# Designing a minibinder for a 2'-5' RNA ligase family protein

The target is a 2'-5' RNA ligase family protein from a candidate division WOR-3 bacterium.

Target sequence: MSSINFSIIALPKLERELDFIQLRERYAPTLIQLDPHIRITQPWVPAELGEVMMAIEFVSQLRKKLSPLAFSAENWQAAGELIIGPITQGTTELLAIREKITGAEPLSLLKPDIDNALSLILFRVPVDQERARAVAEANRIGRTLGVVDSLILIRTLPDGTWHRVARFPFGVGRVDFYEPLIL

Starting binder: DDDDDDDFSDDVADFFKKQFKAFGYTLEDLEKALAKFEDLGFSDSSLRFFRRLIRYLFNNDDFLRR

Predicted starting complex, target first:
């Protein structure tokens, strides 16, 4: 990815969060990457500022109608350089959120992810042999429960670093803004 | 469907107002900016959104608060 891009993710509260963070530190200690998360939208490169602003307003209205949402993930596996776990409970509710956001402009023009199943993404391990070992250890840790109670708008730079732009708490509360859209 | 979008999120509108100020635009300048955005090829959807935002800011005193 050679362009600045945006995405909407969930950063859930996980039962086994510390176990997975320690695993990341063991296998990818030098990589700067997001904590375990669920990709709600594909990354997209906006054609203009208005697209990001439309997405922000849409999600700000949507989140008011949402409640905290329990899920589970397990069966850790490699997907490219990522270690992921399919979501096994909570899929219907999370897919409904994805469909509402991706069905609204501007994101309604993006192709859906080829893998329509939602996954919890633990972290990236570039080296195949290390990734295989990390997958085996993740499966020894096992299933985790989690709660999604907000959505996060992320800006990702070409070097892979990321910044939180906004946090959209479910239900009551205000949107948290962390950075200007344009720096 | 448009009627359900009459309300605009106050906290989001405040954030966007701050973004426009960071670009050096005042509210009066935003109407001029729409013509410029159109010339730059902004989509009809983006232009409708900006018009809705500007209308909201003009109709509410919150834009004038500091």
């Amino acid at each position: 990815m050679s362009s600045i891009n945006f995405s909407i993710i969930a950063l859930p509260k996980l039962e086994r969060e510390l176990d997975f963070i320690q695993l990341r530190e063991r296998y990818a200690p030098t990589l700067i990457q997001l904590d375990p998360h669920i990709r709600i939208t594909q990354p997209w490169v906006p054609a203009e500022l208005g697209e990001v602003m439309m997405a922000i307003e849409f999600v700000s209205q949507l989140r008011k109608k949402l409640s905290p949402l329990a899920f589970s993930a397990e069966n850790w596996q490699a997907a490219g350089e990522l270690i992921i776990g399919p979501i096994t409970q909570g899929t219907t509710e999370l897919l409904a959120i994805r469909e509402k956001i991706t069905g609204a402009e501007p994101l309604s023009l993006l192709k859906p992810d080829i893998d329509n199943a939602l996954s919890l993404i633990l972290f990236r391990v570039p080296v195949d042999q290390e990734r295989a070992r990390a997958v085996a250890e993740a499966n020894r840790i096992g299933r985790t429960l989690g709660v999604v109670d907000s959505l996060i708008l992320i800006r990702t730079l070409p070097d892979g670093t990321w910044h939180r732009v906004a946090r959209f708490p479910f239900g009551v509360g205000r949107v948290d803004f962390y950075e200007p859209l344009i720096l | 469907d448009d009627d359900d979008d009459d309300d605009f999120s106050d906290d989001v509108a405040d954030f966007f107002k701050k973004q426009f100020k960071a670009f050096g635009y005042t509210l009066e300048d935003l109407e001029k900016a729409l013509a410029k955005f159109e010339d730059l090829g902004f989509s009809d959807s983006s232009l409708r959104f900006f018009r809705r935002l500007i209308r909201y800011l003009f109709n509410n005193d919150d834009f004038l608060r500091r």

Every structure and outcome here is a computed view of the interface, not a laboratory measurement.

## Variant 1

Do F16L, Q19T, F42M and S45Q improve predicted recognition of the target?

Prediction: No, recognition worsens, and the starting design remains the current lead. The binder's Phe16 rests against target Met53, Ile56 and Leu181, whereas the smaller leucine reaches only Met53. Binder position 19 loses its hydrogen bond to the target's Leu181 backbone, and positions 42 and 45 let go of target Glu48 and Glu105. Any of these losses could contribute.

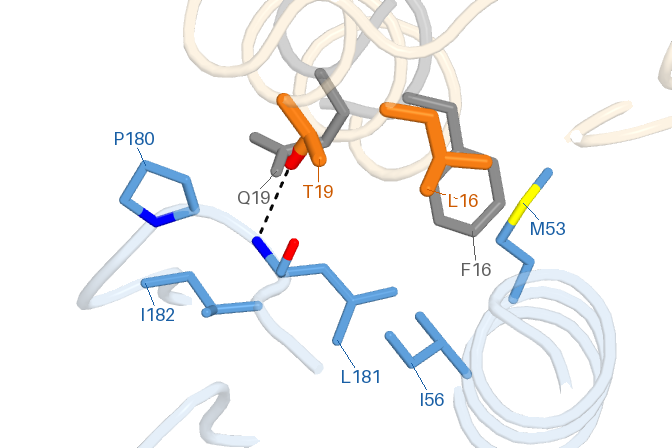
F16L and Q19T near target Met53, Ile56 and Leu181, with old side chains gray, new ones orange and target residues blue. Throughout, dashed lines are the polar contacts of just the one model drawn; the text follows the consensus of the predictions, so the two can differ.

## Variant 2

Do D11N, S45P, F49Y and F50Y weaken the modelled interaction?

Prediction: Yes, greatly, and the binder cannot be placed reliably. The tyrosines add hydroxyls to rings that lay against target Met53, while proline removes a hydrogen bond donor to target Glu105. Either could be costly.

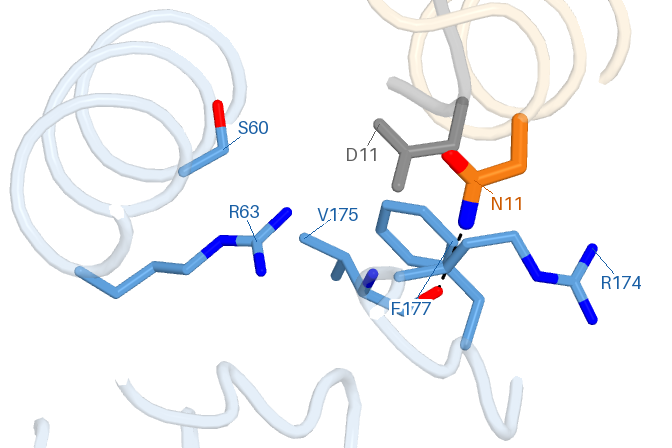
D11N beside target Arg63, Arg174 and Val175.

## Variant 3

Are S9D, F16L and E38K bad news for predicted binding?

Prediction: Yes, binding suffers, and the binder's placement becomes uncertain. In the current lead, Ser9 hydrogen-bonds to target Glu57, Ser60 and Gln61, Phe16 covers a hydrophobic patch, and Glu38 has no lasting contact. Their effects cannot be separated here.

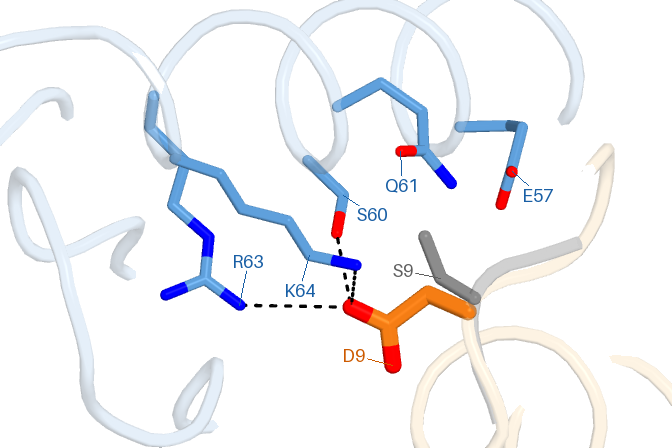
S9D among target Glu57, Ser60, Gln61, Arg63 and Lys64.

## Variant 4

Are F15M, R48K, F49Q and F50W expected to improve recognition?

Prediction: No, recognition worsens sharply, with no dependable complex. The binder gives up aromatic rings at position 15, against target Phe177 and Leu181, and position 49, against target Met53 and Met54. Tryptophan may also be too bulky opposite target Gly50.

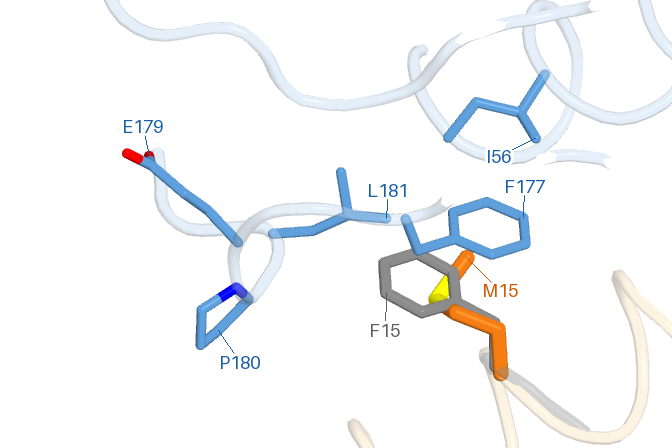
F15M near target Phe177, Pro180 and Leu181.

## Variant 5

Do F8M, S9F, F23Y and S46T weaken the computed interaction?

Prediction: Yes, severely, and no clear binding mode emerges. Phenylalanine cannot make the side-chain hydrogen bonds that binder Ser9 offers target Glu57, Ser60 and Gln61, one plausible cause among these replacements.

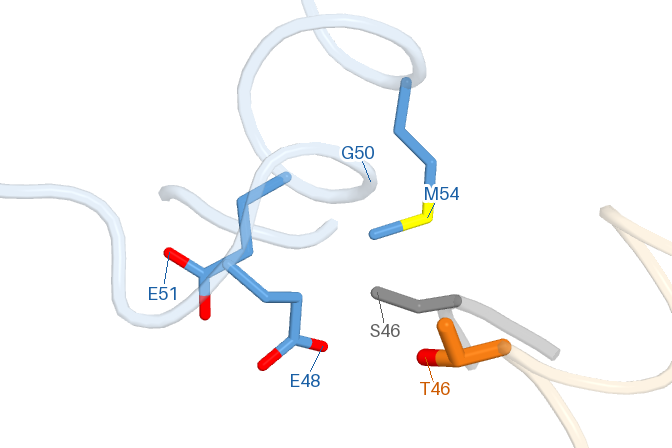
S46T laid onto the earlier design's pose, near target Glu48, Glu51 and Met54.

## Variant 6

Is F49T bad news for predicted binding?

Prediction: Yes, binding suffers, and the docking is uncertain. Phe49, on the binder's third helix, spans target Met53, Met54 and Glu57. Threonine is probably too small and polar to cover the methionines.

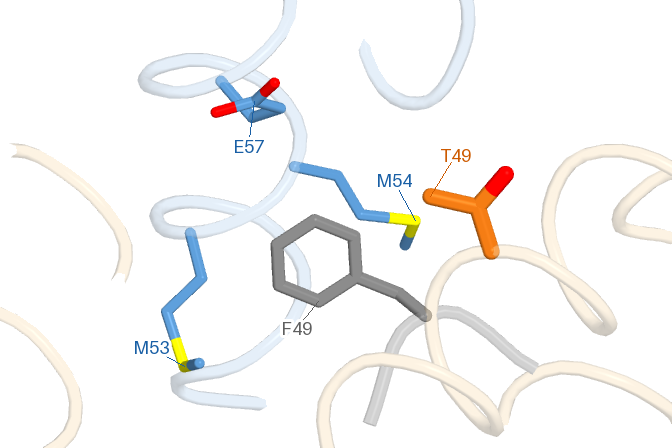
F49T opposite target Met53, Met54 and Glu57.

## Variant 7

Does F8V improve modelled recognition?

Prediction: No, recognition is far worse, and the binder finds no convincing position. Phe8, in the binder's opening loop, leans on target Glu57. The shorter valine may withdraw support that this particular design needs.

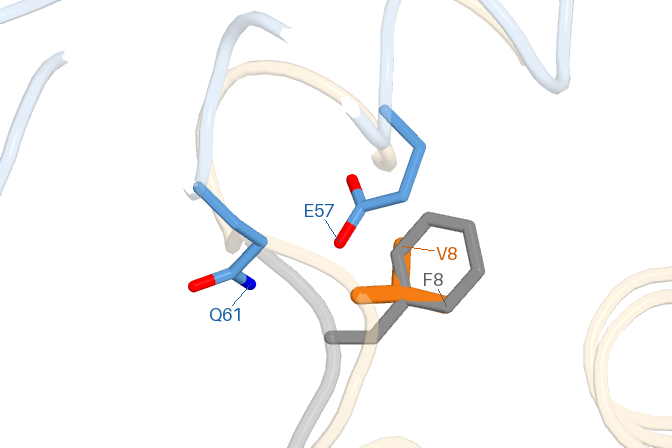
F8V beside target Glu57 and Gln61.

## Variant 8

Are D11Y, F15T, F42Y and S46R expected to weaken the interaction?

Prediction: Yes, greatly, leaving no trustworthy arrangement. The binder's Asp11 hydrogen-bonds to the target's Val175 backbone, a role bulky tyrosine may not fill. Threonine probably covers less of target Phe177 and Leu181, and the other replacements alter both sides of a contact region around target Glu48.

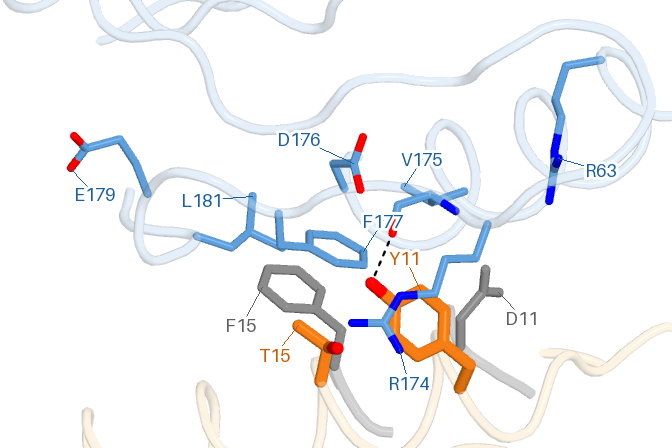
D11Y and F15T near target Arg174, Val175, Phe177 and Leu181.

## Variant 9

Is A33E bad news for computed binding?

Prediction: No, good news: binding rises, and A33E enters the current lead. Neither alanine nor glutamate at this site on the binder's second helix steadily touches the target, so contacts do not explain the gain.

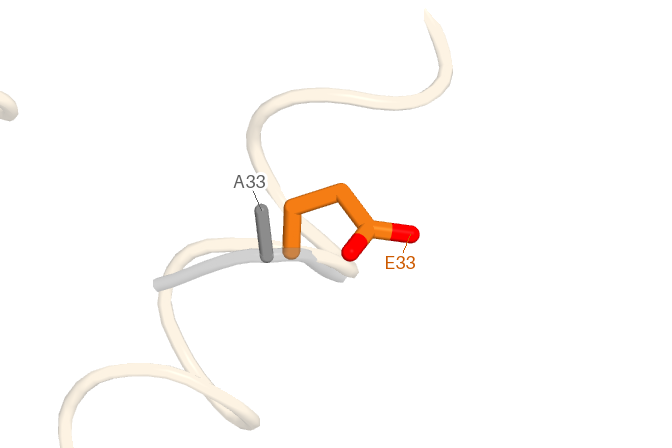
A33E, with no target residue close enough to draw.

## Variant 10

Do D11M, F15I and F42Y improve predicted recognition?

Prediction: No, recognition falls steeply, and the complex is poorly defined. The current lead's Asp11 pairs with target Arg63 and bonds to the target's Val175 backbone, chemistry that methionine cannot reproduce. Losing the ring at binder position 15 may add to the cost.

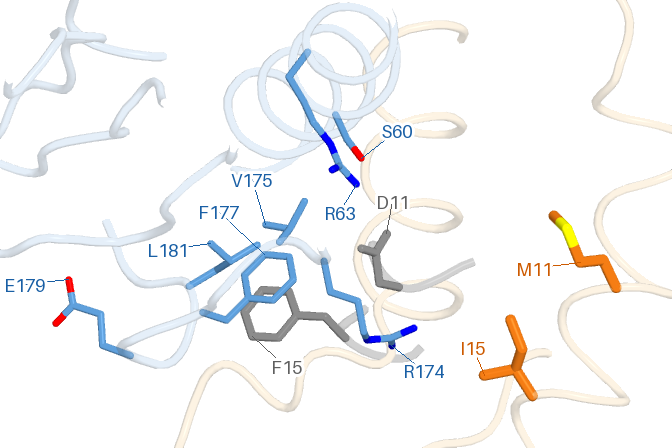
D11M and F15I laid onto the earlier design's pose, near target Arg63, Val175 and Phe177.

## Variant 11

Do F16Y and F42Q weaken the modelled interaction?

Prediction: Yes, severely, with no reliable placement. Tyrosine may bury an unpartnered hydroxyl among target Met53, Ile56 and Leu181, though glutamine also removes a ring that rested on target Glu48.

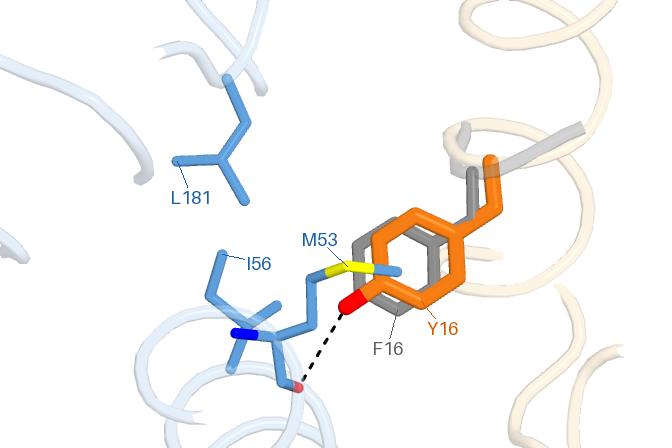
F16Y facing target Met53, Ile56 and Leu181.

## Variant 12

Are S9D, F15Y and Q19T bad news for predicted binding?

Prediction: No, binding rises, and all three join the current lead. Binder Asp9 trades serine's hydrogen bonds for salt bridges with target Arg63 and Lys64. Binder Tyr15 keeps the ring contacts with target Phe177 and Leu181, reaches Pro180, and hydrogen-bonds to the backbone of Glu179 and Leu181 in that same target loop. Binder Thr19 meets target Leu49 instead of Leu181.

S9D and Q19T each appeared in an earlier losing variant, which suggests F15Y matters without isolating it.

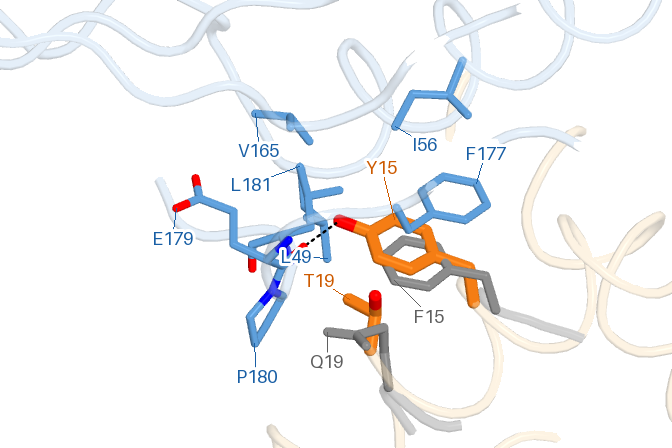
F15Y and Q19T near target Leu49, Phe177, Glu179 and Leu181.

## Variant 13

Does K18R improve computed recognition?

Prediction: No, recognition is essentially unaffected, and the current lead keeps Lys18. This first-helix replacement preserves the positive charge, and neither side chain holds a target contact.

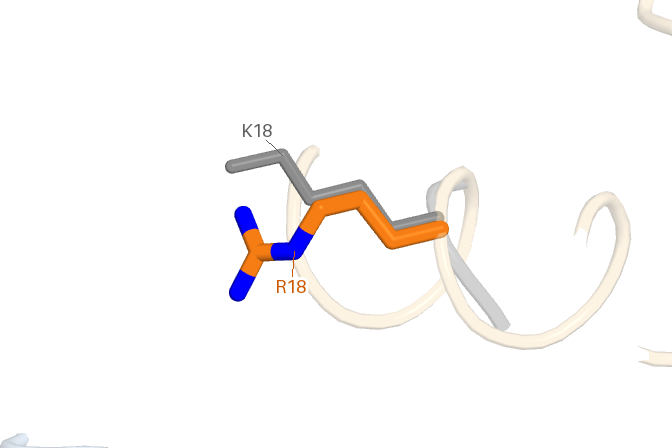
K18R, with no target residue near enough to show.

## Variant 14

Do F16L, K18R and I54V weaken the predicted interaction?

Prediction: Yes, they weaken it. Binder Leu16 keeps target Met53 but loses target Ile56 and Glu57, again suggesting that leucine underfills this site. The binder shifts, and its Phe42 and Ser43 lose contacts with target Glu48.

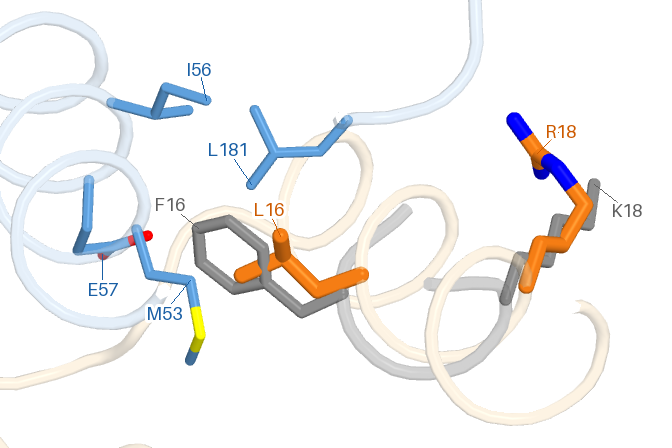
F16L and K18R, with target Met53, Ile56 and Glu57.

## Variant 15

Are V12L, F23L and F49V bad news for modelled binding?

Prediction: Yes, binding suffers badly. The binder moves, and its Leu12 gains a contact with target Glu57, but its Leu23 only grazes target Leu49 and its Val49 misses target Met53 and Met54. Lost aromatic coverage is a likely cause.

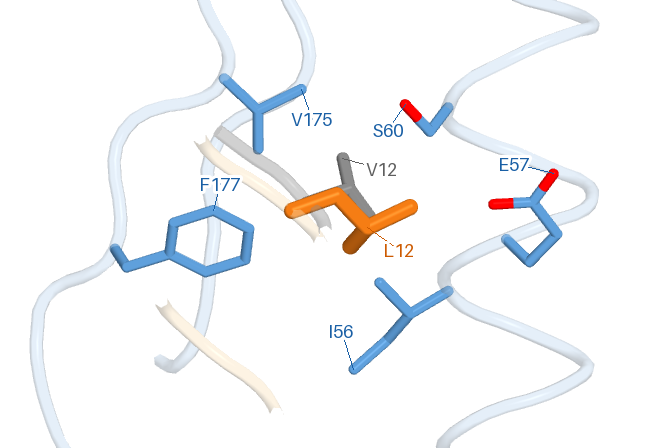
V12L near target Ile56, Glu57 and Phe177.

## Variant 16

Do F8V and L30M improve predicted recognition?

Prediction: Yes, recognition improves, and both are carried forward. Binder Met30 reaches target Leu49, where leucine had no stable contact, while binder Val8 only brushes target Glu57. The binder repositions, with its second helix against the target: its Glu33 now hydrogen-bonds to the backbone of target Leu49 and Gly50.

Since F8V alone hurt an earlier design, L30M is the likelier contributor, although the surrounding sequence has also changed.

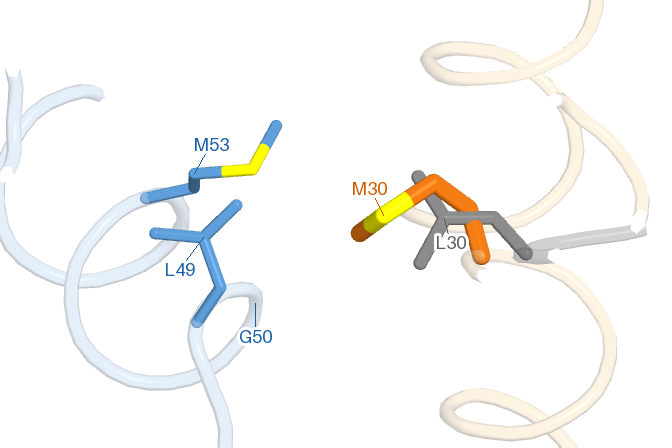
L30M near target Leu49, Gly50 and Met53, with the old binder laid onto the new pose.

## Variant 17

Do F20Y, M30L, E33K and F37D weaken the computed interaction?

Prediction: Yes, greatly. The binder shifts, and all three replaced second-helix sites disengage. Its position 30 loses target Leu49, position 33 loses its hydrogen bonds to the target backbone, and position 37 leaves target Glu48, Gly50, Glu51 and Met54, an acidic patch that may repel aspartate. Binder Tyr20 also loses target Met53.

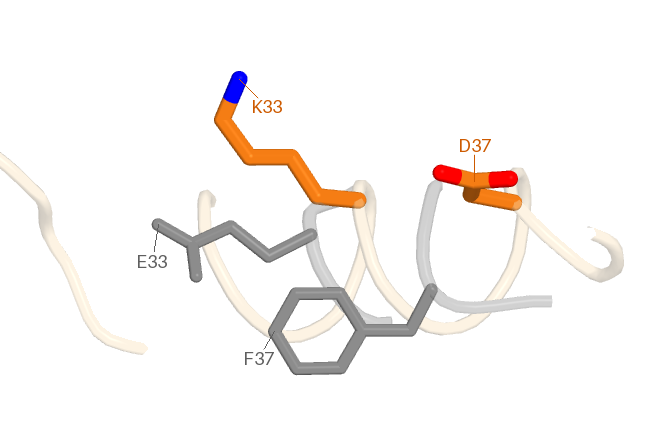
F37D and E33K, with the old binder laid onto the new pose and no target residue close enough to draw.

## Variant 18

Are D2P, F37L, L40K and F42M bad news for predicted binding?

Prediction: No, good news: binding rises, and all four are kept. Binder Leu37 still covers target Gly50 and Glu51, and binder Met42 retains target Met54, Glu105 and Leu109. Binder Lys40 settles against target Glu51, while binder Pro2 has no steady partner. Removing a negative charge and adding a positive one may suit this acidic surface, but no single replacement can be credited.

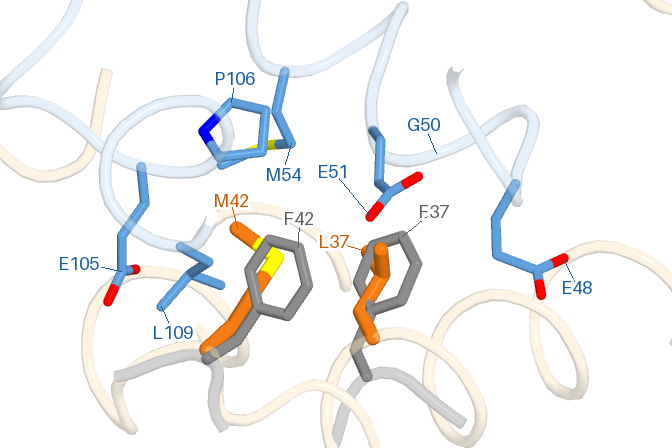
F42M and F37L near target Glu51, Met54, Glu105 and Leu109.

## The overall best design

Variant 18 is predicted to be far better than the start, with a confidently modelled interface. It carries D2P, F8V, S9D, F15Y, Q19T, L30M, A33E, F37L, L40K and F42M.

Final binder: DPDDDDDVDDDVADYFKKTFKAFGYTLEDMEKELAKLEDKGMSDSSLRFFRRLIRYLFNNDDFLRR

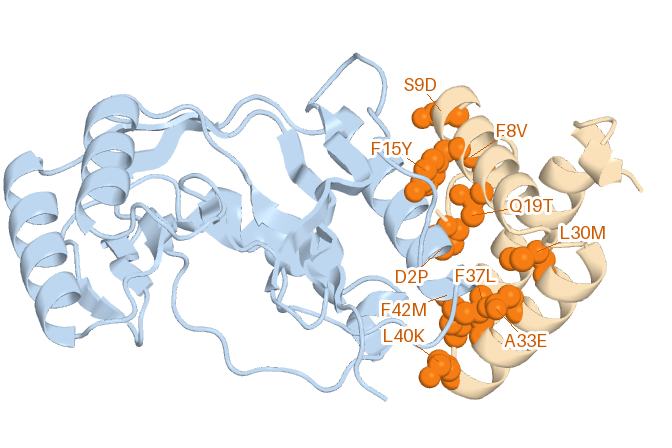
The whole final complex, with the target pale blue, the binder pale orange and side chains that differ from the start as orange spheres.

## What does this target want from a binder?

The predictions favor hydrophobic coverage of target Leu49, Gly50, Met53, Met54 and Ile56, supplied by binder Phe16, Phe20, Met30, Leu37, Met42, Phe49 and Phe50. Along the target loop from Val175 to Leu181, they favor partners for the backbone: binder Asp11, Thr19 and Tyr15, which combines a ring with a hydroxyl.

Around this core, the favored design pairs its Asp9 with target Lys64, and its Lys36 and Lys40 with target Glu48 and Glu51. Its Ser43 and Ser46 hydrogen-bond to target Glu105, and its Glu33 bonds to the target backbone despite the nearby negative charge of target Glu48.

The predictions argue against shrinking binder Phe49. On evidence from combined replacements only, they also disfavor leucine or tyrosine at binder position 16, a nonaromatic residue at 15, a larger ring at 50, aspartate at 37 and losing aspartate at 11. Context matters too: F8V, S9D, Q19T and F42M all appear both in losing variants and in the best design.